Editing a minibinder against an ATP-dependent endonuclease from Intrasporangiaceae

Target sequence: MEPPRPGAVARPVVLVEGESDAVVVRALLRDRAPGVGVTPMGGVTNLLRFLDRLGGPGPHVLALVDQGETRFATGALRRHGVRAESVEELAWHGVFVCERDLEEVLIRGLGPGTVVDTLAGMGEGAAFETFTRMPQWRGRPVADQLHRFAGSGSGRKARLAARLVERLDPGALPAPLDALVAAAAAVPLP

Starting binder: MDEEAFRELFKKAFKLFKSMKKYLKEQIKNTDDPKLKEEYEELLREVHRLKAEAIRVFYRYLAEQQ

Predicted complex (target, then binder):
């Protein structure tokens, strides 16, 4: 899918890598920061292009990135005169980092039992059980099985993410979602 | 308070909340006394609330500097 053009995006905004991330963040912001847009970038490599168009980083331009993608965020911020290397420094500048990725955050935040129940409610229970019995996956921690299963199959990741976000406790969102939502909710609308 | 001092305070607070949440989650996991477990769970909820409020304060400050 071709990413939206940066010129079509208005502040305040949360930039995310892809559509499954956008589904989660839009759901979290609906009641907490409804005036803040959420834009999938079509890949973290596009972050600099969005920052260039949006006038640079700041409290009105937030981003959610995976742990393995922090180099793209630090590089984009550096091009805007901002030095941020640690997770804390990135958060100060509006960049929030998922440990591993968003799927891991959701699985760990809800617990594997809740995620299994959610899959069963989606009609994916039997498929997951078959997957866990494959030689390369049997005997592994359920959370790892769930993480891999979520990323397999067409559209499963986004559908599962949409259901999982409904199960989160709004008073105890897992990091970094707690910080992202608080930051988005704090910024006055124009 | 100048922006650099506020940034350093933010970074320290962010680290502190992470440590408090990690400690409390471990205590909840390892505690068998239901009364004590409930007390740790309440404190963890308070830590979540304080973190959210602290972030709101920092980001409101940042928005006002723009």

Every structure and outcome here is a computed view of the interface, and none is a laboratory measurement.

1. Binder edits Phe14 to Tyr and Ala63 to Thr: a large predicted impairment. In the parent, Phe14 lies against target Glu88, Ala91 and Ala179, and Ala63 against target Pro59 and Pro188. Both edits bring a hydroxyl to a largely nonpolar contact, which may be costly, but the candidate cannot be placed reliably enough to tell.

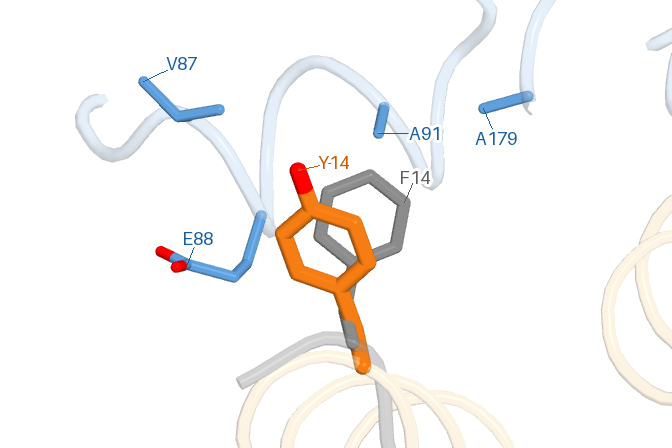
Phe14 to Tyr, overlaid on the parent's pose near target Glu88, Ala91 and Ala179, with the old side chain gray, the new one orange and target residues blue. Only one of the repeated predictions is pictured each time, with dashes for its possible hydrogen bonds; the text follows the consensus of the predictions, so the two can differ.

2. Predicted binding verdict for Arg7 to Ala, Lys21 to Leu and Tyr59 to Met in the binder: greatly worsened. No dependable pose emerges. The parent's Tyr59 sits among target Pro59, Leu62, Phe96 and Ala183 and hydrogen-bonds to the backbone of Ala91 and Gly94. Losing that ring may matter, as may losing Arg7's contact with target Trp92 or Lys21's salt bridge to target Asp178.

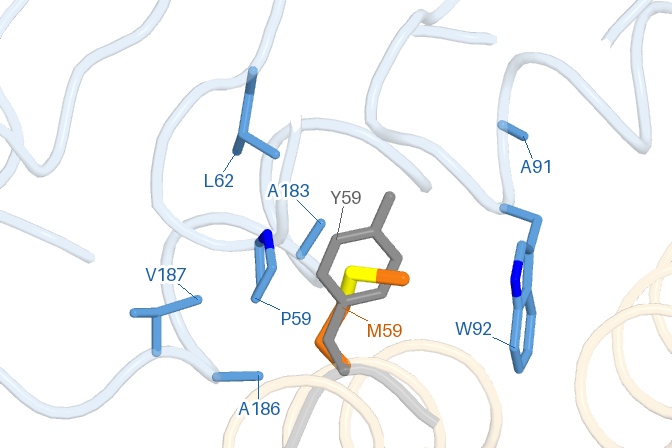
Tyr59 to Met, overlaid on the parent's pose among target Pro59, Leu62, Ala91 and Ala183.

3. When introduced into this binder, Ile55 to Leu and Ala63 to Trp improve predicted binding. Ala63 reaches only target Pro59 and Pro188, whereas the indole spreads over target Ala10, Arg11, Pro12, Pro59, His60 and Val187, plausibly burying more surface. The binder shifts, with Leu55 meeting target Phe96 and Ala179. Both edits carry forward.

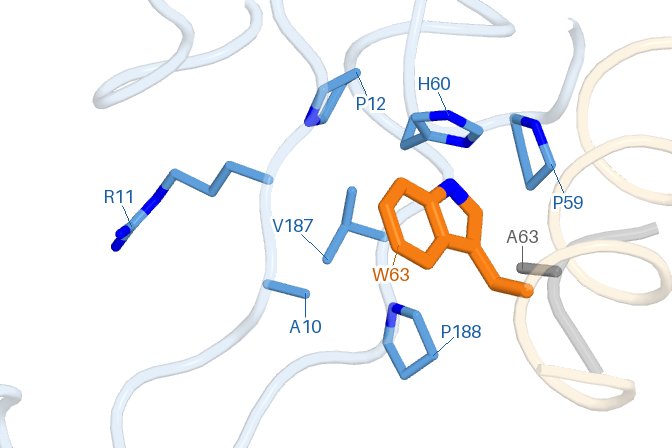
Ala63 to Trp beside target Pro12, Pro59, His60 and Val187.

4. Under binder edits Lys18 to Glu, Lys51 to Phe and Tyr59 to Phe, modelled binding is better. Phe59 gives up the tyrosine's hydrogen bonds but stays against target Pro59, Leu62 and Ala183. Phe51 trades a salt bridge with target Glu88 for packing against Glu88 and Ala91. Position 18, previously unengaged, hydrogen-bonds to target Ser86 despite nearby acids. The new contacts seem to outweigh those lost, and this candidate becomes the parent.

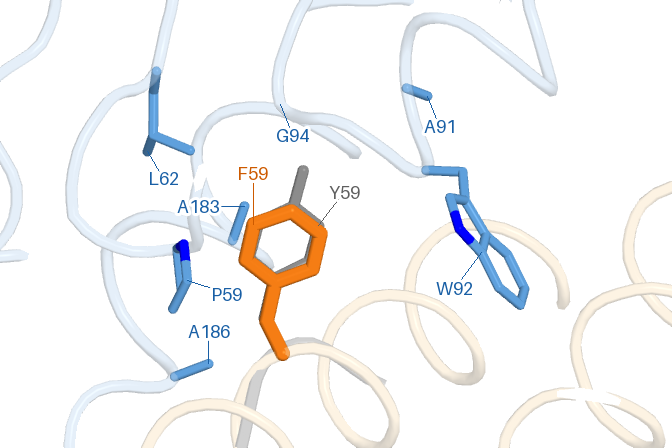
Tyr59 to Phe among target Pro59, Leu62, Trp92, Gly94 and Ala183.

5. Binder edits Phe14 to Asn, Ala52 to Trp and Leu55 to Tyr appear to impair predicted binding severely. Asn14 loses the ring's contact with target Trp92. In a shifted pose, Trp52 reaches target Arg32, Val181, Ala182 and Ala185, while Tyr55 leaves target Phe96. Binder Phe10 also parts from Trp92, so the added bulk probably fails to repay the lost aromatic packing.

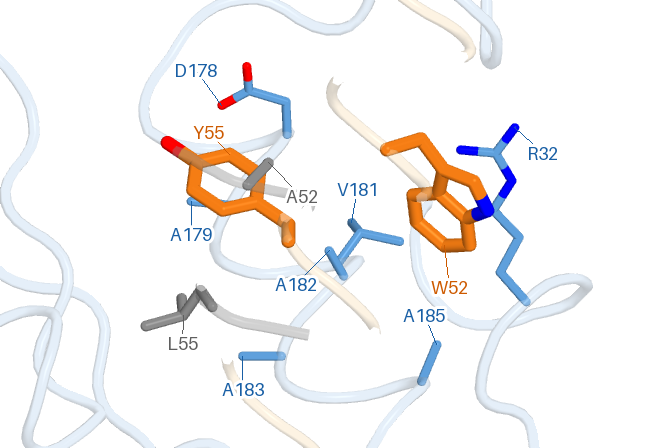
Leu55 to Tyr and Ala52 to Trp near target Arg32, Asp178, Ala179 and Ala182.

6. Binder edits Arg56 to Trp and Arg60 to Leu: a large computed impairment. The parent's Arg56 rests on target Ala182, and its Arg60 on target Ala186 and Pro188. The candidate's placement is uncertain, and the old contacts do not explain the loss.

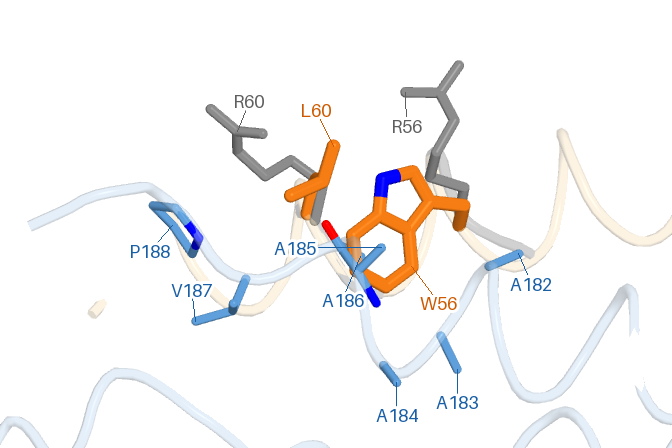
Arg56 to Trp and Arg60 to Leu, overlaid on the parent's pose by target Ala182, Ala186 and Pro188.

7. Predicted binding verdict for Trp63 to Ile and Gln66 to Met in the binder: worsened. Ile63 keeps target Pro59 and Val187 but lets go of Ala10, Arg11, Pro12, His60 and Pro188. Met66 settles against target Pro59 and His60, where glutamine only grazes Pro59, yet this apparently cannot replace the broad indole.

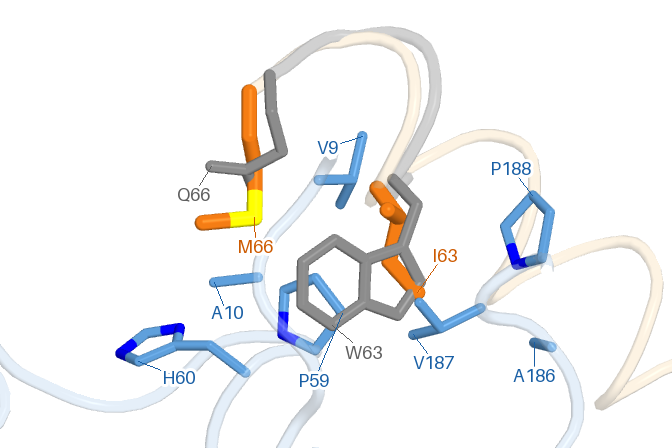
Trp63 to Ile and Gln66 to Met near target Pro59, His60 and Val187.

8. When introduced into this binder, Ala52 to Leu, Phe59 to Lys and Arg60 to Tyr sharply impair predicted binding. No trustworthy pose results. Lys59 is a likely culprit, putting a charge where the parent's ring meets target Pro59, Leu62, Trp92 and Ala183. The other edits, beside target Asp178 and Ala186, may also contribute.

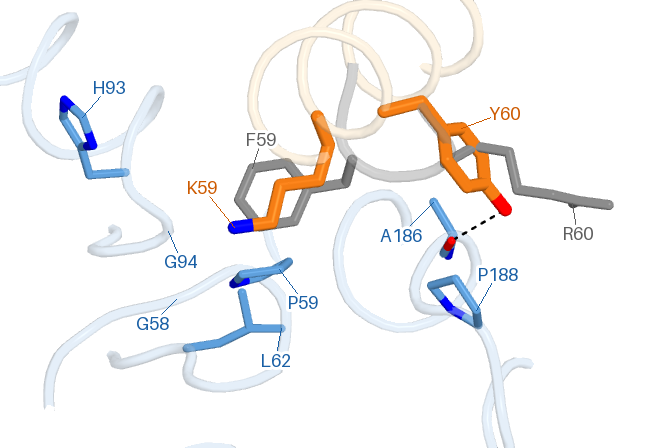
Phe59 to Lys and Arg60 to Tyr near target Pro59, Leu62, Gly94 and Ala186.

9. Under binder edits Leu55 to Ile and Arg56 to Gly, expected binding is better. The restored isoleucine keeps target Phe96 and Ala179 and adds Ala91 and Ala183. Gly56 only skims target Ala182, on which the arginine rests. Removing that side chain may let the helix settle closer, since binder Ala52 and Trp63 gain target Ala179 and Ala186, respectively. Both edits carry forward.

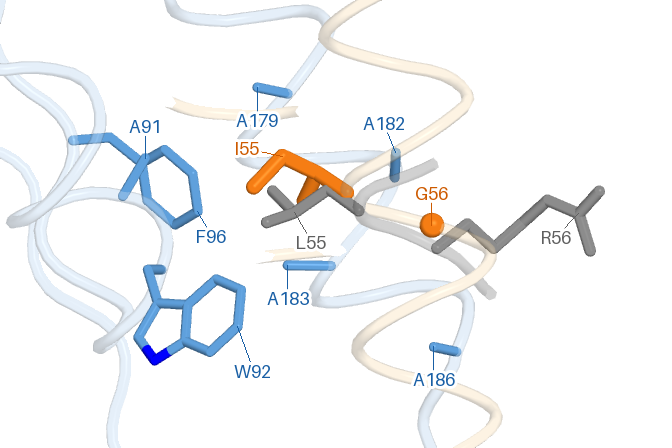
Leu55 to Ile and Arg56 to Gly facing target Phe96, Ala179, Ala182 and Ala183.

10. Binder edits Arg7 to Ile, Ile55 to Met and Phe59 to Val appear to impair modelled binding. Val59 reaches only target Ala183 and Ala186, abandoning Pro59, Leu62, Trp92 and Gly94, which suggests an underfilled pocket. Met55 loses target Ala179, while Ile7 makes firmer contact with target Trp92.

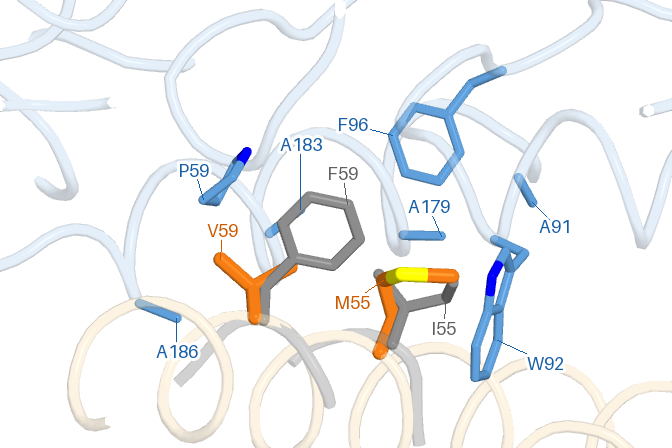
Phe59 to Val and Ile55 to Met near target Trp92, Phe96, Ala183 and Ala186.

11. Binder edits His48 to Gln, Arg49 to Lys and Gln65 to Ser: a predicted improvement. Position 48 moves from target Ala175 to Ala172, and neither Lys49 nor Ser65 holds a lasting contact, so the edited sites explain little. The binder shifts: its Phe10 gains target Ala91, its Lys11 gains target Glu88 and Glu89, and its Glu18 moves from one target acid, Glu88, toward another, Asp178. This candidate becomes the parent.

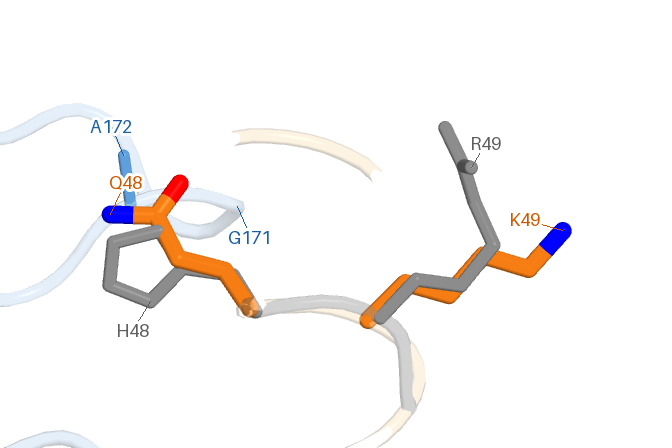
His48 to Gln and Arg49 to Lys with target Gly171 and Ala172, the old binder overlaid on the new pose.

12. Predicted binding verdict for Lys11 to Arg and Glu18 to Val in the binder: worsened. Arg11 keeps the positive charge but loses the lysine's salt bridge to target Glu89 and its contact with Glu88. Val18 removes a like-charge pairing with target Asp178 and touches Glu88 instead. The pose shifts, drawing binder Phe10 and Phe14 off target Ala91, which may add to the cost.

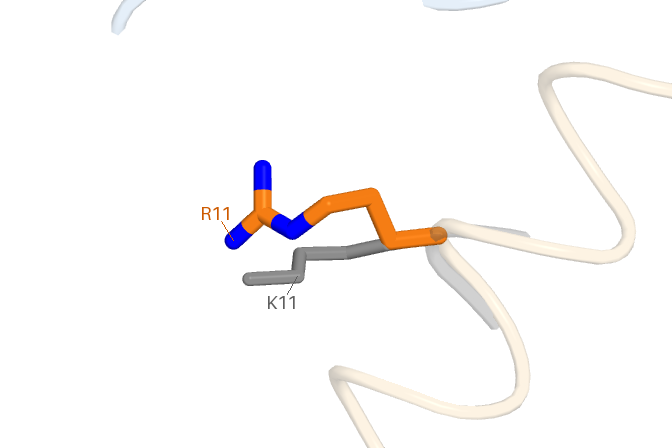
Lys11 to Arg, the old binder overlaid on the new pose, with no target residue near enough to draw.

13. When introduced into this binder, Arg7 to Ser, Phe14 to Tyr and Lys21 to Asn impair computed binding. Ser7 still touches target Trp92, and Tyr14 keeps target Glu88 and Ala91. Asn21, however, drops the salt bridge to target Asp178, and binder Lys11 loses its bridge to target Glu89. Weaker charge pairing is a plausible cause.

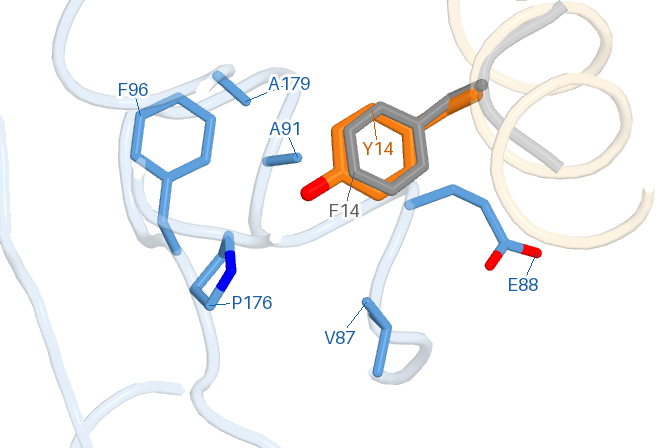
Phe14 to Tyr near target Val87, Glu88, Ala91 and Phe96.

14. Under binder edits Glu18 to Asp and Phe58 to Met, predicted binding is much worse. The pose shifts, placing the shorter acid against target Glu88 rather than near Asp178. Met58 engages target Trp92 more fully, but binder Phe10 leaves target Ala91, and binder Lys11 leaves target Glu88 and Glu89. Both acids face a like charge, so the rearrangement may matter more than repulsion alone.

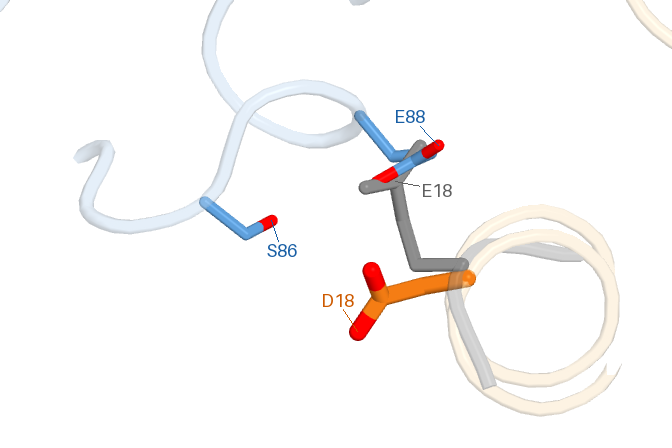
Glu18 to Asp near target Ser86 and Glu88, the old binder overlaid on the new pose.

15. Binder edits Lys15 to Asn, Arg60 to Ile and Trp63 to Met appear to impair predicted binding. Ile60 touches target Ala186 but cannot make the arginine's hydrogen bond to its backbone. Met63 keeps most of the indole's partners but misses target Pro12. A new hydrogen bond from Asn15 to target Glu88 seems insufficient compensation.

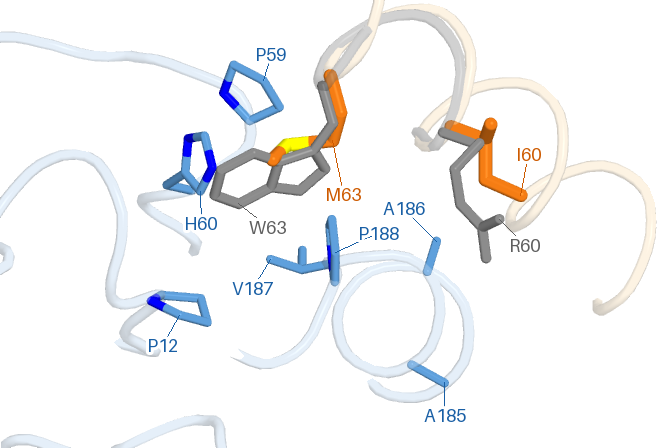
Trp63 to Met and Arg60 to Ile near target Pro12, Pro59, His60 and Ala186.

16. Binder edits Gly56 to Leu, Arg60 to Ala and Leu62 to Glu: a large predicted impairment. With no reliable placement, only the parent's contacts offer clues. Leu56 may crowd target Ala182 and Ala186, Ala60 removes the side chain that bonds to the target backbone, and Glu62 brings charge to a nonpolar contact with target Pro59 and Trp92.

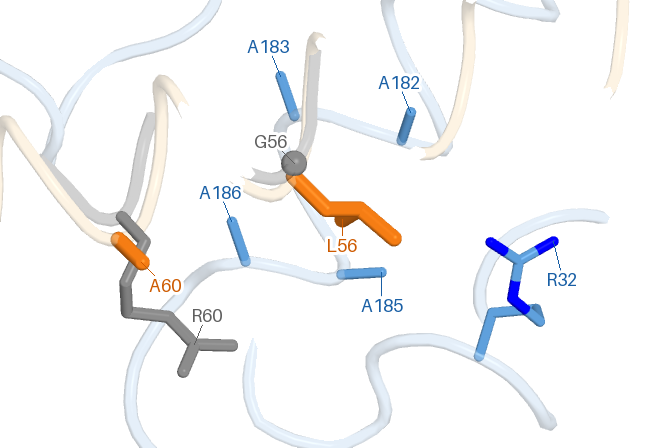
Gly56 to Leu and Arg60 to Ala, overlaid on the parent's pose by target Ala182, Ala183 and Ala186.

The best design overall is candidate 11, predicted to bind far better than the starting binder, with a confidently modelled interface: MDEEAFRELFKKAFKLFESMKKYLKEQIKNTDDPKLKEEYEELLREVQKLFAEAIGVFFRYLWESQ

It carries Lys18 to Glu, His48 to Gln, Arg49 to Lys, Lys51 to Phe, Arg56 to Gly, Tyr59 to Phe, Ala63 to Trp and Gln65 to Ser.

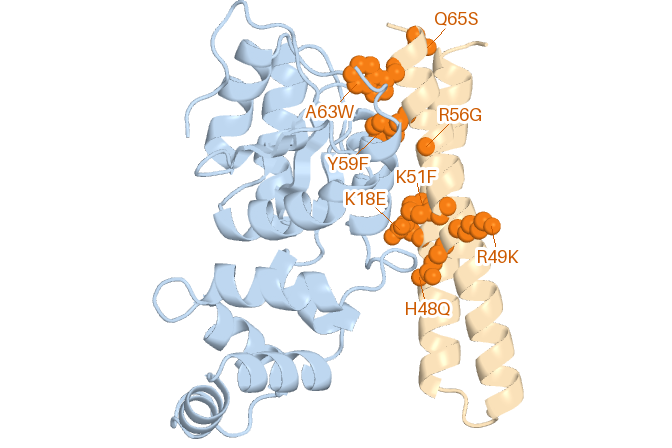
The final complex, with the target pale blue, the binder pale orange and side chains that differ from the start as orange spheres.

Because the edits come in groups, preferences at single positions are inferences. On the binder's second helix, the predictions favor a well-fitted nonpolar face. Trp63 covers the target loops around Pro12, Pro59, His60 and Val187, and Phe59 fills the pocket at target Leu62, Gly94, Phe96 and Ala183. Binder Phe51 and Ile55 lie along the alanine-rich target helix, with a small residue at 56 and Arg60 bonding to the backbone of target Ala186. Binder Leu62 joins target Pro59 and Trp92.

On the first helix, the predictions favor phenylalanines at binder positions 6, 10 and 14 around target Ala91 and Trp92, flanked by lysines at 11 and 21 that pair with target Glu89 and Asp178. They disfavor candidates that put charge at binder position 59 or 62, give up the ring at 14, 59 or 63, add a hydroxyl at 14, place a bulky hydrophobic side chain at 56, or break the flanking salt bridges.